The starting design was a 122-residue nanobody, modelled with all three CDR loops against the strands and adjoining loops of a type III secretion system chaperone from Prosthecomicrobium hirschii.

Target sequence: MAIEDLVKELGRQMNLPLALDRQRGCRLVFDERWTVDIETAEDREDRVYLTAPIGPVPAGTGAALLREMLSANLYGRGTAGAALALDPVRNAVVVQRILPADRLDFATFQRAIEDLIDAARTWRERFAAGDGTTANAAGADPAAFEASAIRV

Starting nanobody: QVQLVESGGGLVQAGGSLRLSCAASGSLLDFSTLGWYRQAPGKQRELVAVIRGPGRIKYADSVEGRSTISSDNAKNTVYLQLSSLKPEDTAVYYCNADSGVRVRGGPGEDYWGQGTQVTVSS

The predicted pose of the binder on its target:
């Protein structure tokens, strides 16, 4: 399905009039706490990007945190199949999943959004818990059921 | 309710520079877009610069090469640096932020500041 159709179908399931904006993106805000950006690039419509913000990059060093983030990216085990990344424009940590648009079905698209939100929740809690001196890879969080509203 | 407050406007000579600031009452990461627009007398409001989603910036052609938009999450502040100012840059500059579509709890929010005047004298 094209990204426009995936976003439209997501809106139908959520009873919301979702569409891509002029910059070919759509931001969903869940319970004023979690956001997901759904977007494609003007010159790479063969990709769908799902991005959720974690928080600002901590001041000072961050070597332990950066090492922890890189370790979590290995095979996507600490990120539910997404990747932790730095957004240099906003100076923020994000978690991002890149999906090939070719033959992307809605069930896969919806699952990727749910997994992204679970990862974002885990890493936000990790950032809130400290400066990253303790390596504690992201794990599944049952409280992420709040994000189950996507399943409507 | 998010509030946006612009500052840094004023009178400047052509060729000069200004840095505009927009302080937000909430986290900048909660917005899908953060941007600056301007409206000159007798003209429609037009885009100057926008930060869109993660990692993307767009500038209007009229200011590309002489403007820089940036943000500081620790201060919840968006900046617009303008240089090589021309009399044509005279306008009220507005900060804008758009929150995206809410899954529950009402429509997405589009916030505007009250504006800051920039006047460029020849």
């Amino acid at each position: 399905m094209a990204i426009e159709d995936l976003v439209k179908e997501l809106g139908r399931q959520m009873n919301l009039p979702l569409a891509l904006d002029r910059q070919r993106g759509c931001r969903l805000v869940f319970d004023e706490r979690w956001t997901v950006d759904i977007e494609t690039a003007e010159d790479r419509e063969d990709r769908v990007y799902l991005t959720a913000p974690i928080g600002p990059v901590p001041a000072g060093t961050g070597a332990a945190l950066l090492r922890e983030m890189l370790s979590a990216n290995l095979y996507g085990r600490g990120t539910a199949g997404a990747a932790l990344a730095l957004d240099p424009v906003r100076n923020a940590v994000v978690v991002q999943r890149i999906l090939p648009a070719d033959r992307l079905d809605f069930a896969t698209f919806q699952r990727a959004i749910e997994d992204l939100i679970d990862a974002a929740r885990t890493w936000r809690e990790r950032f809130a818990a400290g400066d990253g001196t303790t390596a504690n890879a992201a794990g599944a969080d049952p409280a992420a059921f709040e994000a189950s509203a996507i399943r409507v | 309710q998010v509030q946006l407050v612009e500052s840094g406007g004023g009178l400047v000579q052509a060729g000069g520079s200004l840095r505009l600031s927009c302080a937000a009452s909430g986290s900048l990461l909660d917005f899908s877009t953060l941007g600056w627009y301007r409206q000159a007398p007798g003209k429609q409001r037009e885009l100057v610069a926008v930060i869109r989603g993660p990692g993307r910036i767009k500038y209007a052609d009229s200011v590309e090469g002489r403007s820089t938009i940036s943000s500081d999450n620790a201060k919840n502040t968006v900046y617009l640096q303008l240089s090589s100012l021309k009399p044509e840059d005279t306008a009220v500059y507005y900060c804008n932020a758009d929150s995206g579509v809410r899954v529950r709890g009402g429509p997405g929010e589009d916030y505007w500041g009250q504006g800051t005047q920039v006047t460029v004298s020849s």

Numbering is sequential along each chain, not by an antibody scheme. All structures and changes in binding were computed from predicted interfaces, not measured.

In CDR3, Val101 and Val103 paired backbone to backbone with the target strand carrying Arg27 and Val29, while Arg102 and Arg104 formed salt bridges to target Glu32 and Asp31. The CDR1 backbone hydrogen-bonded to target Arg27 and Arg90. CDR2 rested on target Asp37, Thr51 and Val89, with its Arg52 and Arg56 bridging to target Asp21 and Glu39.

## Design 1: L29W and P54V

Together, L29W and P54V had no appreciable effect on predicted affinity. In CDR1, Trp29 kept the leucine's contacts with target Pro56, Arg90 and Ala92 and also reached Gly55. In CDR2, Val54 stayed on target Thr51 but exchanged Asp37 for Asp87 and Val94. Binder Asp30 lost its backbone hydrogen bond to target Arg27, perhaps offsetting the added packing. Neither substitution was kept.

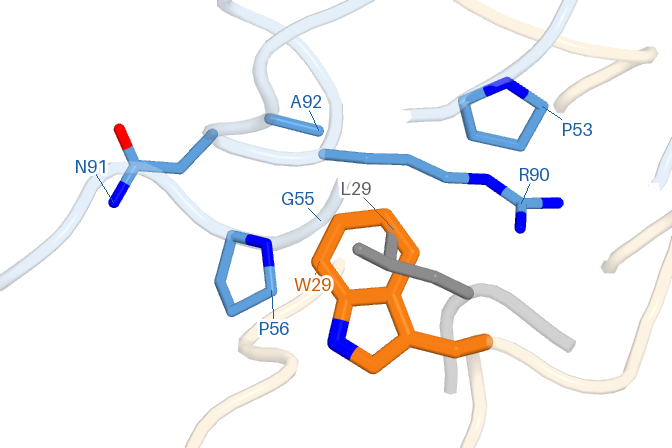
L29W near target Pro56, Arg90 and Ala92, with the old side chain gray, the new one orange and target residues blue. In every panel, a dashed line is a polar contact in that particular model; some don't hold up in repeat predictions, and the text doesn't count them.

## Design 2: T33S, P54Y and S99T

Within the binding loops, T33S, P54Y and S99T had a neutral influence on modelled binding. Binder Tyr54 reached further than proline, hydrogen-bonding to target Arg27 and Asp37 and adding packing against Asp87, Arg90 and Val94. Binder residue 33 still only grazed the target, and residue 99 lost its faint contact. The contacts do not explain why the tyrosine brought no net gain. The starting design stood.

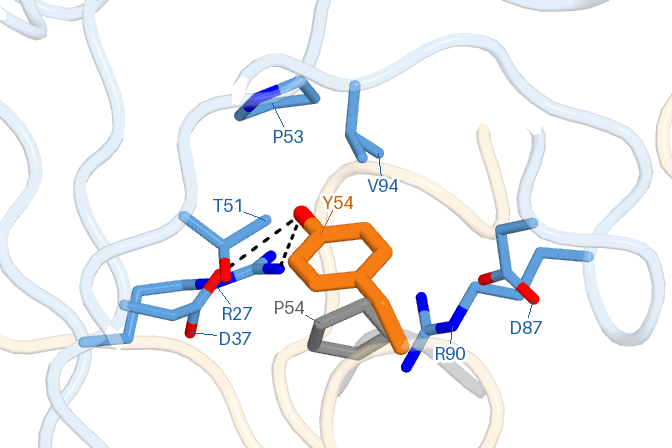
P54Y among target Arg27, Asp37, Thr51 and Asp87.

## Design 3: P54T, V101P and R104F

Swapping in P54T, V101P and R104F left a far weaker predicted binder, which was dropped. It could not be placed reliably, so only the old contacts offer clues. Binder Val101 had paired with the backbone of target Arg27 and Val29, and proline, lacking an amide hydrogen, plausibly broke that pairing. However, the salt bridge to target Asp31 was also removed and the residue against target Thr51 altered, so the cause was not isolated.

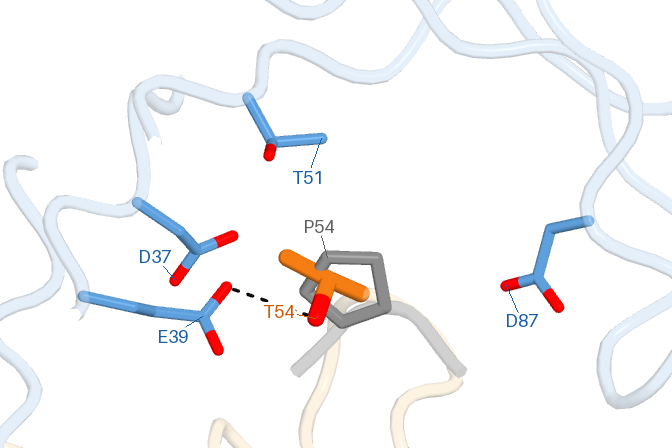
P54T beside target Asp37, Glu39, Thr51 and Asp87.

## Design 4: V103M

The expected effect of V103M on affinity was negligible. Binder Met103 preserved the backbone pairing with target Val29 and the packing on Met14 and Phe30, trading Leu16 for Ser148 and Ala149. This hydrophobic patch apparently accepted either a branched or a longer, flexible side chain. The starting design remained the best so far.

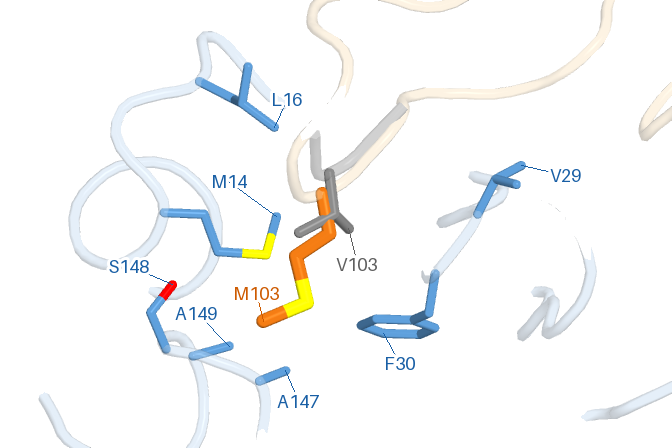
V103M with target Met14, Leu16, Val29 and Phe30.

## Design 5: R56M and G100L

R56M in CDR2 and G100L in CDR3 strongly disfavored binding in the prediction, and were discarded. No dependable binding arrangement emerged. Methionine could not replace the salt bridge from binder Arg56 to target Glu39. Binder Gly100 had lain just off target Arg27 and Val29, where a leucine might crowd the paired strands. Either change could have been responsible.

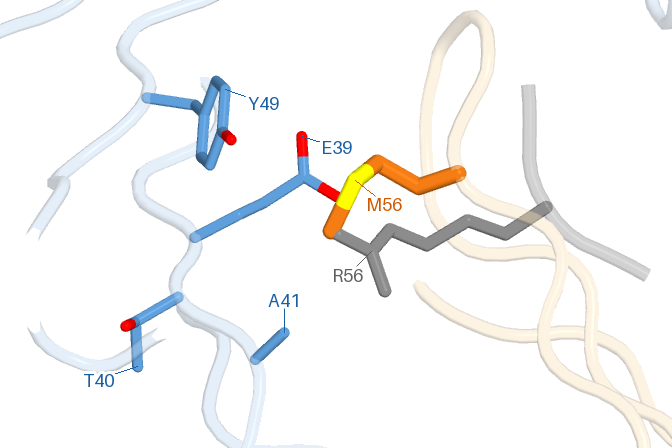
R56M near target Glu39, Thr40, Ala41 and Tyr49.

## Design 6: L28H, I57S and G100L

Introducing L28H, I57S and G100L made the nanobody a much weaker binder by computation, and none was retained. Its position on the target was uncertain. Binder Leu28 had bonded to target Arg90 through its backbone, which histidine could in principle also do, whereas serine would give up the hydrophobic bulk that binder Ile57 laid on target Val89. The recurrence of G100L cast suspicion on it without proving the case.

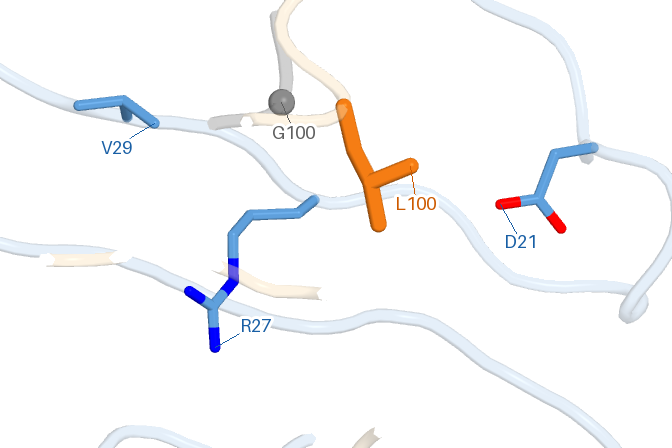
G100L, laid onto the earlier design's pose, near target Asp21, Arg27 and Val29.

## Design 7: L29W, T33N and V103M

The combined effect of L29W, T33N and V103M on predicted affinity was beneficial. Where binder Thr33 had merely brushed target Arg90, Asn33 hydrogen-bonded to target Asp21, a natural partner for an amide donor. Binder Trp29 lay against target Arg90 and Ala92, and binder Met103 covered target Met14, Leu16 and Phe30. Binder Asp30 again lost its bond to target Arg27.

Since L29W and V103M had appeared in neutral designs, T33N is a tempting explanation, but it was not tested alone. All three were carried forward in the new best design so far.

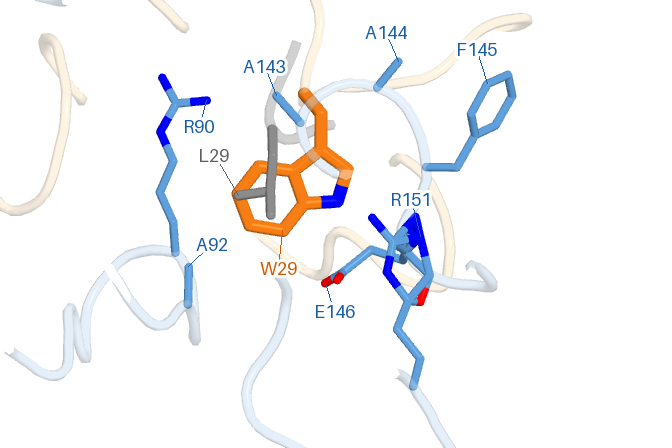
L29W with target Arg90, Ala92, Phe145 and Arg151.

## Design 8: W29F and S32H

Within CDR1, W29F and S32H were predicted to disfavor binding heavily. Binder Phe29 lost the tryptophan's packing and its backbone bond to target Arg27. Binder His32 made a backbone bond to that arginine, where serine had bonded to target Arg90. Binder Phe31 gained contact with target Glu32 and Thr35 but released Arg90, and binder Asn33 let go of target Asp21. The whole loop seems to have slipped, and the pair was rejected.

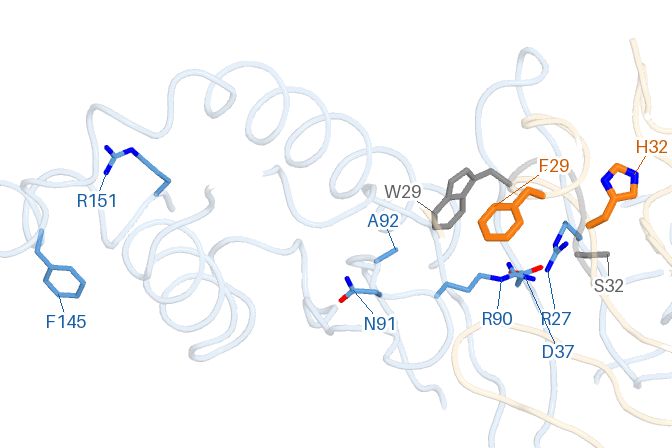
W29F and S32H near target Arg27, Asp37, Arg90 and Ala92.

## Design 9: I51D, G100H and V101L

With I51D, G100H and V101L swapped in, the nanobody was expected to bind far more weakly. There was no trustworthy complex to inspect. Aspartate put a charge where binder Ile51 had touched hydrophobic target Val89, and the other substitutions added bulk where CDR3 met the target strand. Loss of binder Gly100 was again one suspect among several. Design 7 remained the best so far.

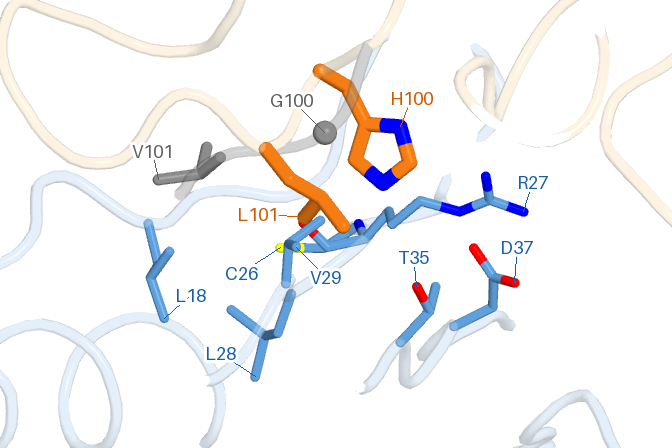
V101L and G100H, laid onto the earlier design's pose, near target Leu18, Arg27 and Val29.

## Design 10: W29Y and V50S

The computed effect of W29Y and V50S on affinity was detrimental. Binder Tyr29 kept the backbone bond to target Arg27 and touched Pro56 and Ala92, but no longer lay against Arg90. In CDR2, Ser50 replaced valine's packing on target Gln23 with a hydrogen bond. Such a bond competes with water and may not have repaid the lost packing. Neither change was kept.

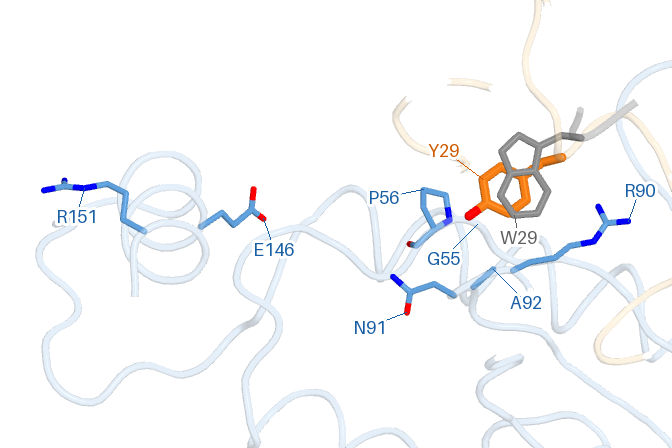
W29Y beside target Pro56, Arg90 and Ala92.

## Design 11: D30E, N33S and R102L

D30E, N33S and R102L in the binding loops disfavored modelled binding and were set aside. The shorter binder Ser33 lost the hydrogen bond to target Asp21, and binder Glu30 found no stable partner. Binder Leu102 gained packing on target Val29, as did binder Trp29 on target Pro53. The missing hydrogen bond may have outweighed those gains.

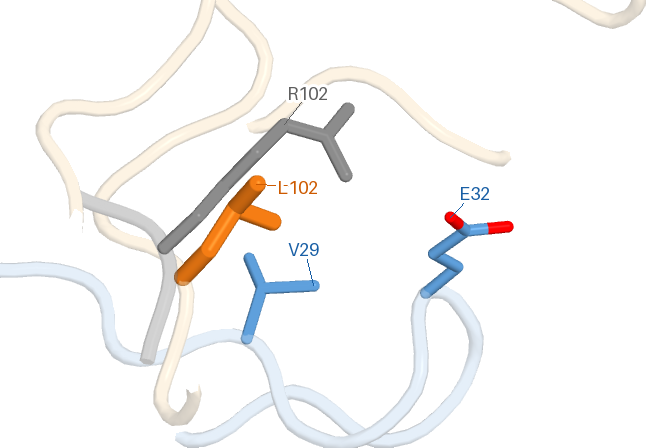
R102L next to target Val29 and Glu32.

## Design 12: D98M

Swapping in D98M made the nanobody a stronger predicted binder. Asp98 in CDR3 had sat close to target Asp21, putting like charges together. Met98 instead packed against target Asp21 and Arg22, and binder Arg102 settled onto target Val29. This gain belonged to a single substitution, probably through relief of repulsion as well as added packing. It became the best design so far.

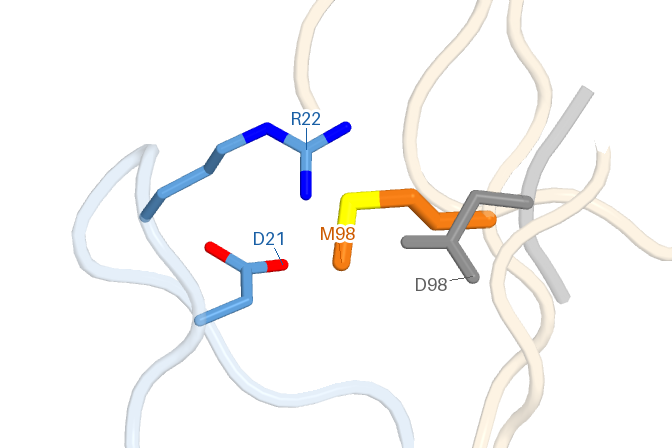
D98M beside target Asp21 and Arg22.

## Design 13: N33Q

The effect of N33Q on expected affinity was unfavorable. Binder Gln33 still hydrogen-bonded to target Asp21 and touched Gln23, but binder Trp29 lost contact with target Pro56, and binder Ser32 lost its backbone bond to target Arg90. Fitting in the extra methylene probably displaced the neighboring part of CDR1. Asparagine stayed.

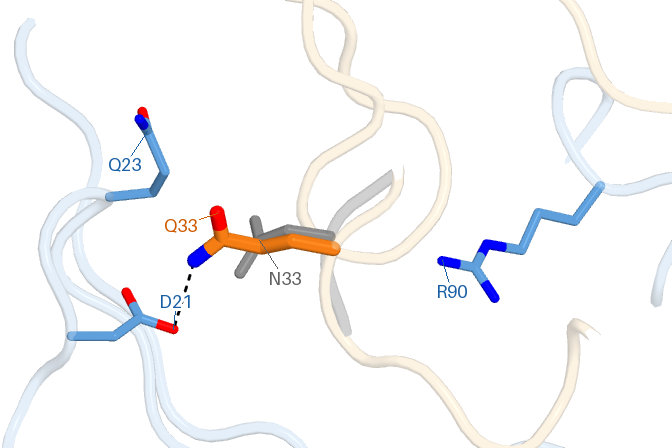
N33Q with target Asp21, Gln23 and Arg90.

## Design 14: R52A and R104G

R52A in CDR2 and R104G in CDR3 favored binding in the prediction. Binder Ala52 still touched target Gln23 but gave up the hydrogen bond to its backbone. Binder Arg56 took over that bond, and binder Lys58 also bonded to the glutamine, suggesting that the smaller residue let CDR2 reseat.

Binder Gly104 forfeited the salt bridge to target Asp31, and binder Trp29 came off target Pro56, so those contacts appeared dispensable here. The substitutions' contributions could not be separated, and both entered the best design so far.

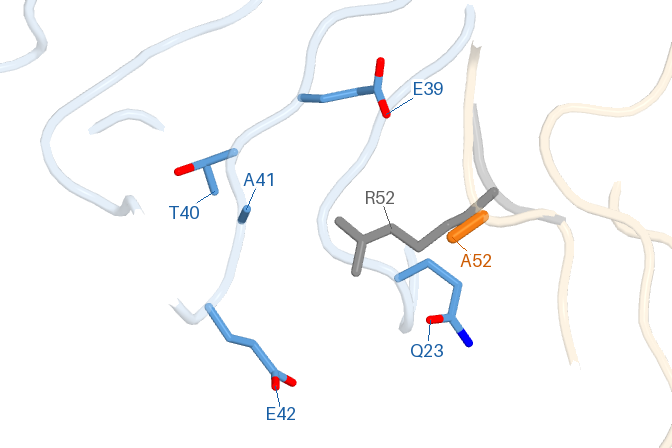
R52A near target Gln23, Glu39 and Glu42.

## Design 15: G55F and G100Y

Putting in G55F and G100Y gave a far weaker binder in the model, with no credible placement, and both were dropped. Binder Gly55 had hydrogen-bonded through its backbone to target Asp87, while binder Gly100 skirted target Arg27 and Val29. An aromatic ring could have clashed at either site or prevented a backbone shape that glycine allows.

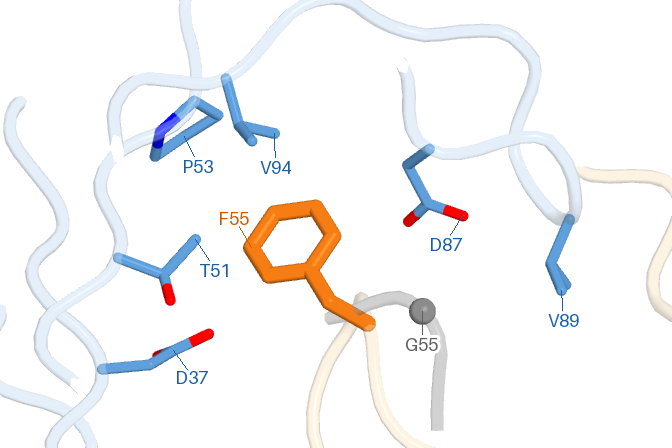
G55F among target Asp37, Thr51, Asp87 and Val89.

## Design 16: F31Y, G55N and I57V

Essentially no effect on affinity was predicted for F31Y, G55N and I57V. Binder Tyr31 retained the backbone bonds to target Arg27 and Arg90, binder Asn55 hydrogen-bonded to target Asp87, and binder Val57 still covered target Val89. The substitutions seemed to preserve the existing roles, and extra contacts nearby with target Arg90 and Glu39 brought no net benefit. They were not carried forward.

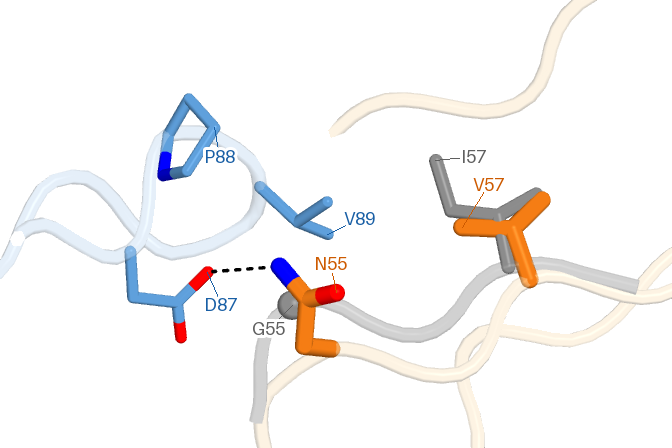
G55N and I57V beside target Asp87, Pro88 and Val89.

## The final design and the target's preferences

Design 14 was the best overall, carrying L29W, T33N, R52A, D98M, V103M and R104G. Its predicted binding was far better than the starting design's, and its interface was modelled with confidence.

Final nanobody: QVQLVESGGGLVQAGGSLRLSCAASGSLWDFSNLGWYRQAPGKQRELVAVIAGPGRIKYADSVEGRSTISSDNAKNTVYLQLSSLKPEDTAVYYCNAMSGVRMGGGPGEDYWGQGTQVTVSS

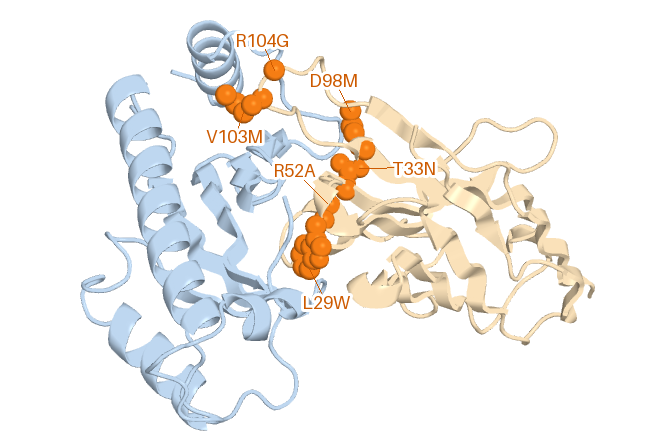
The final complex, with the target pale blue, the binder pale orange and side chains that differ from the start as orange spheres.

The predictions favor a binder that preserves its backbone hydrogen bonds: CDR3 along target Arg27 and Val29, and CDR1 against target Arg27 and Arg90. Hydrophobic side chains suit the paired strand, with binder Val101 against target Leu16 and Leu18, and methionine or valine at binder position 103 against target Met14 and Phe30. In CDR1, the favored combination was Trp29, Ser32 and Asn33. Asparagine outperformed glutamine, although in the final complex its contact was packing on target Gln23 rather than the earlier bond to Asp21.

Opposite target Asp21, the predictions prefer neutral methionine to aspartate at binder position 98. The favored CDR2 had a small residue at 52, aliphatic residues at 51 and 57 over target Val89, and positive charges at 56 and 58 reaching target Glu39 and Glu42.

The predictions argue against bulk at binder position 100 and, more tentatively, proline at 101 or an acid at 51, though each was tried only alongside other substitutions. Extra contacts often left predicted binding unchanged, while the clearest single gain came from replacing an acid that faced another acid.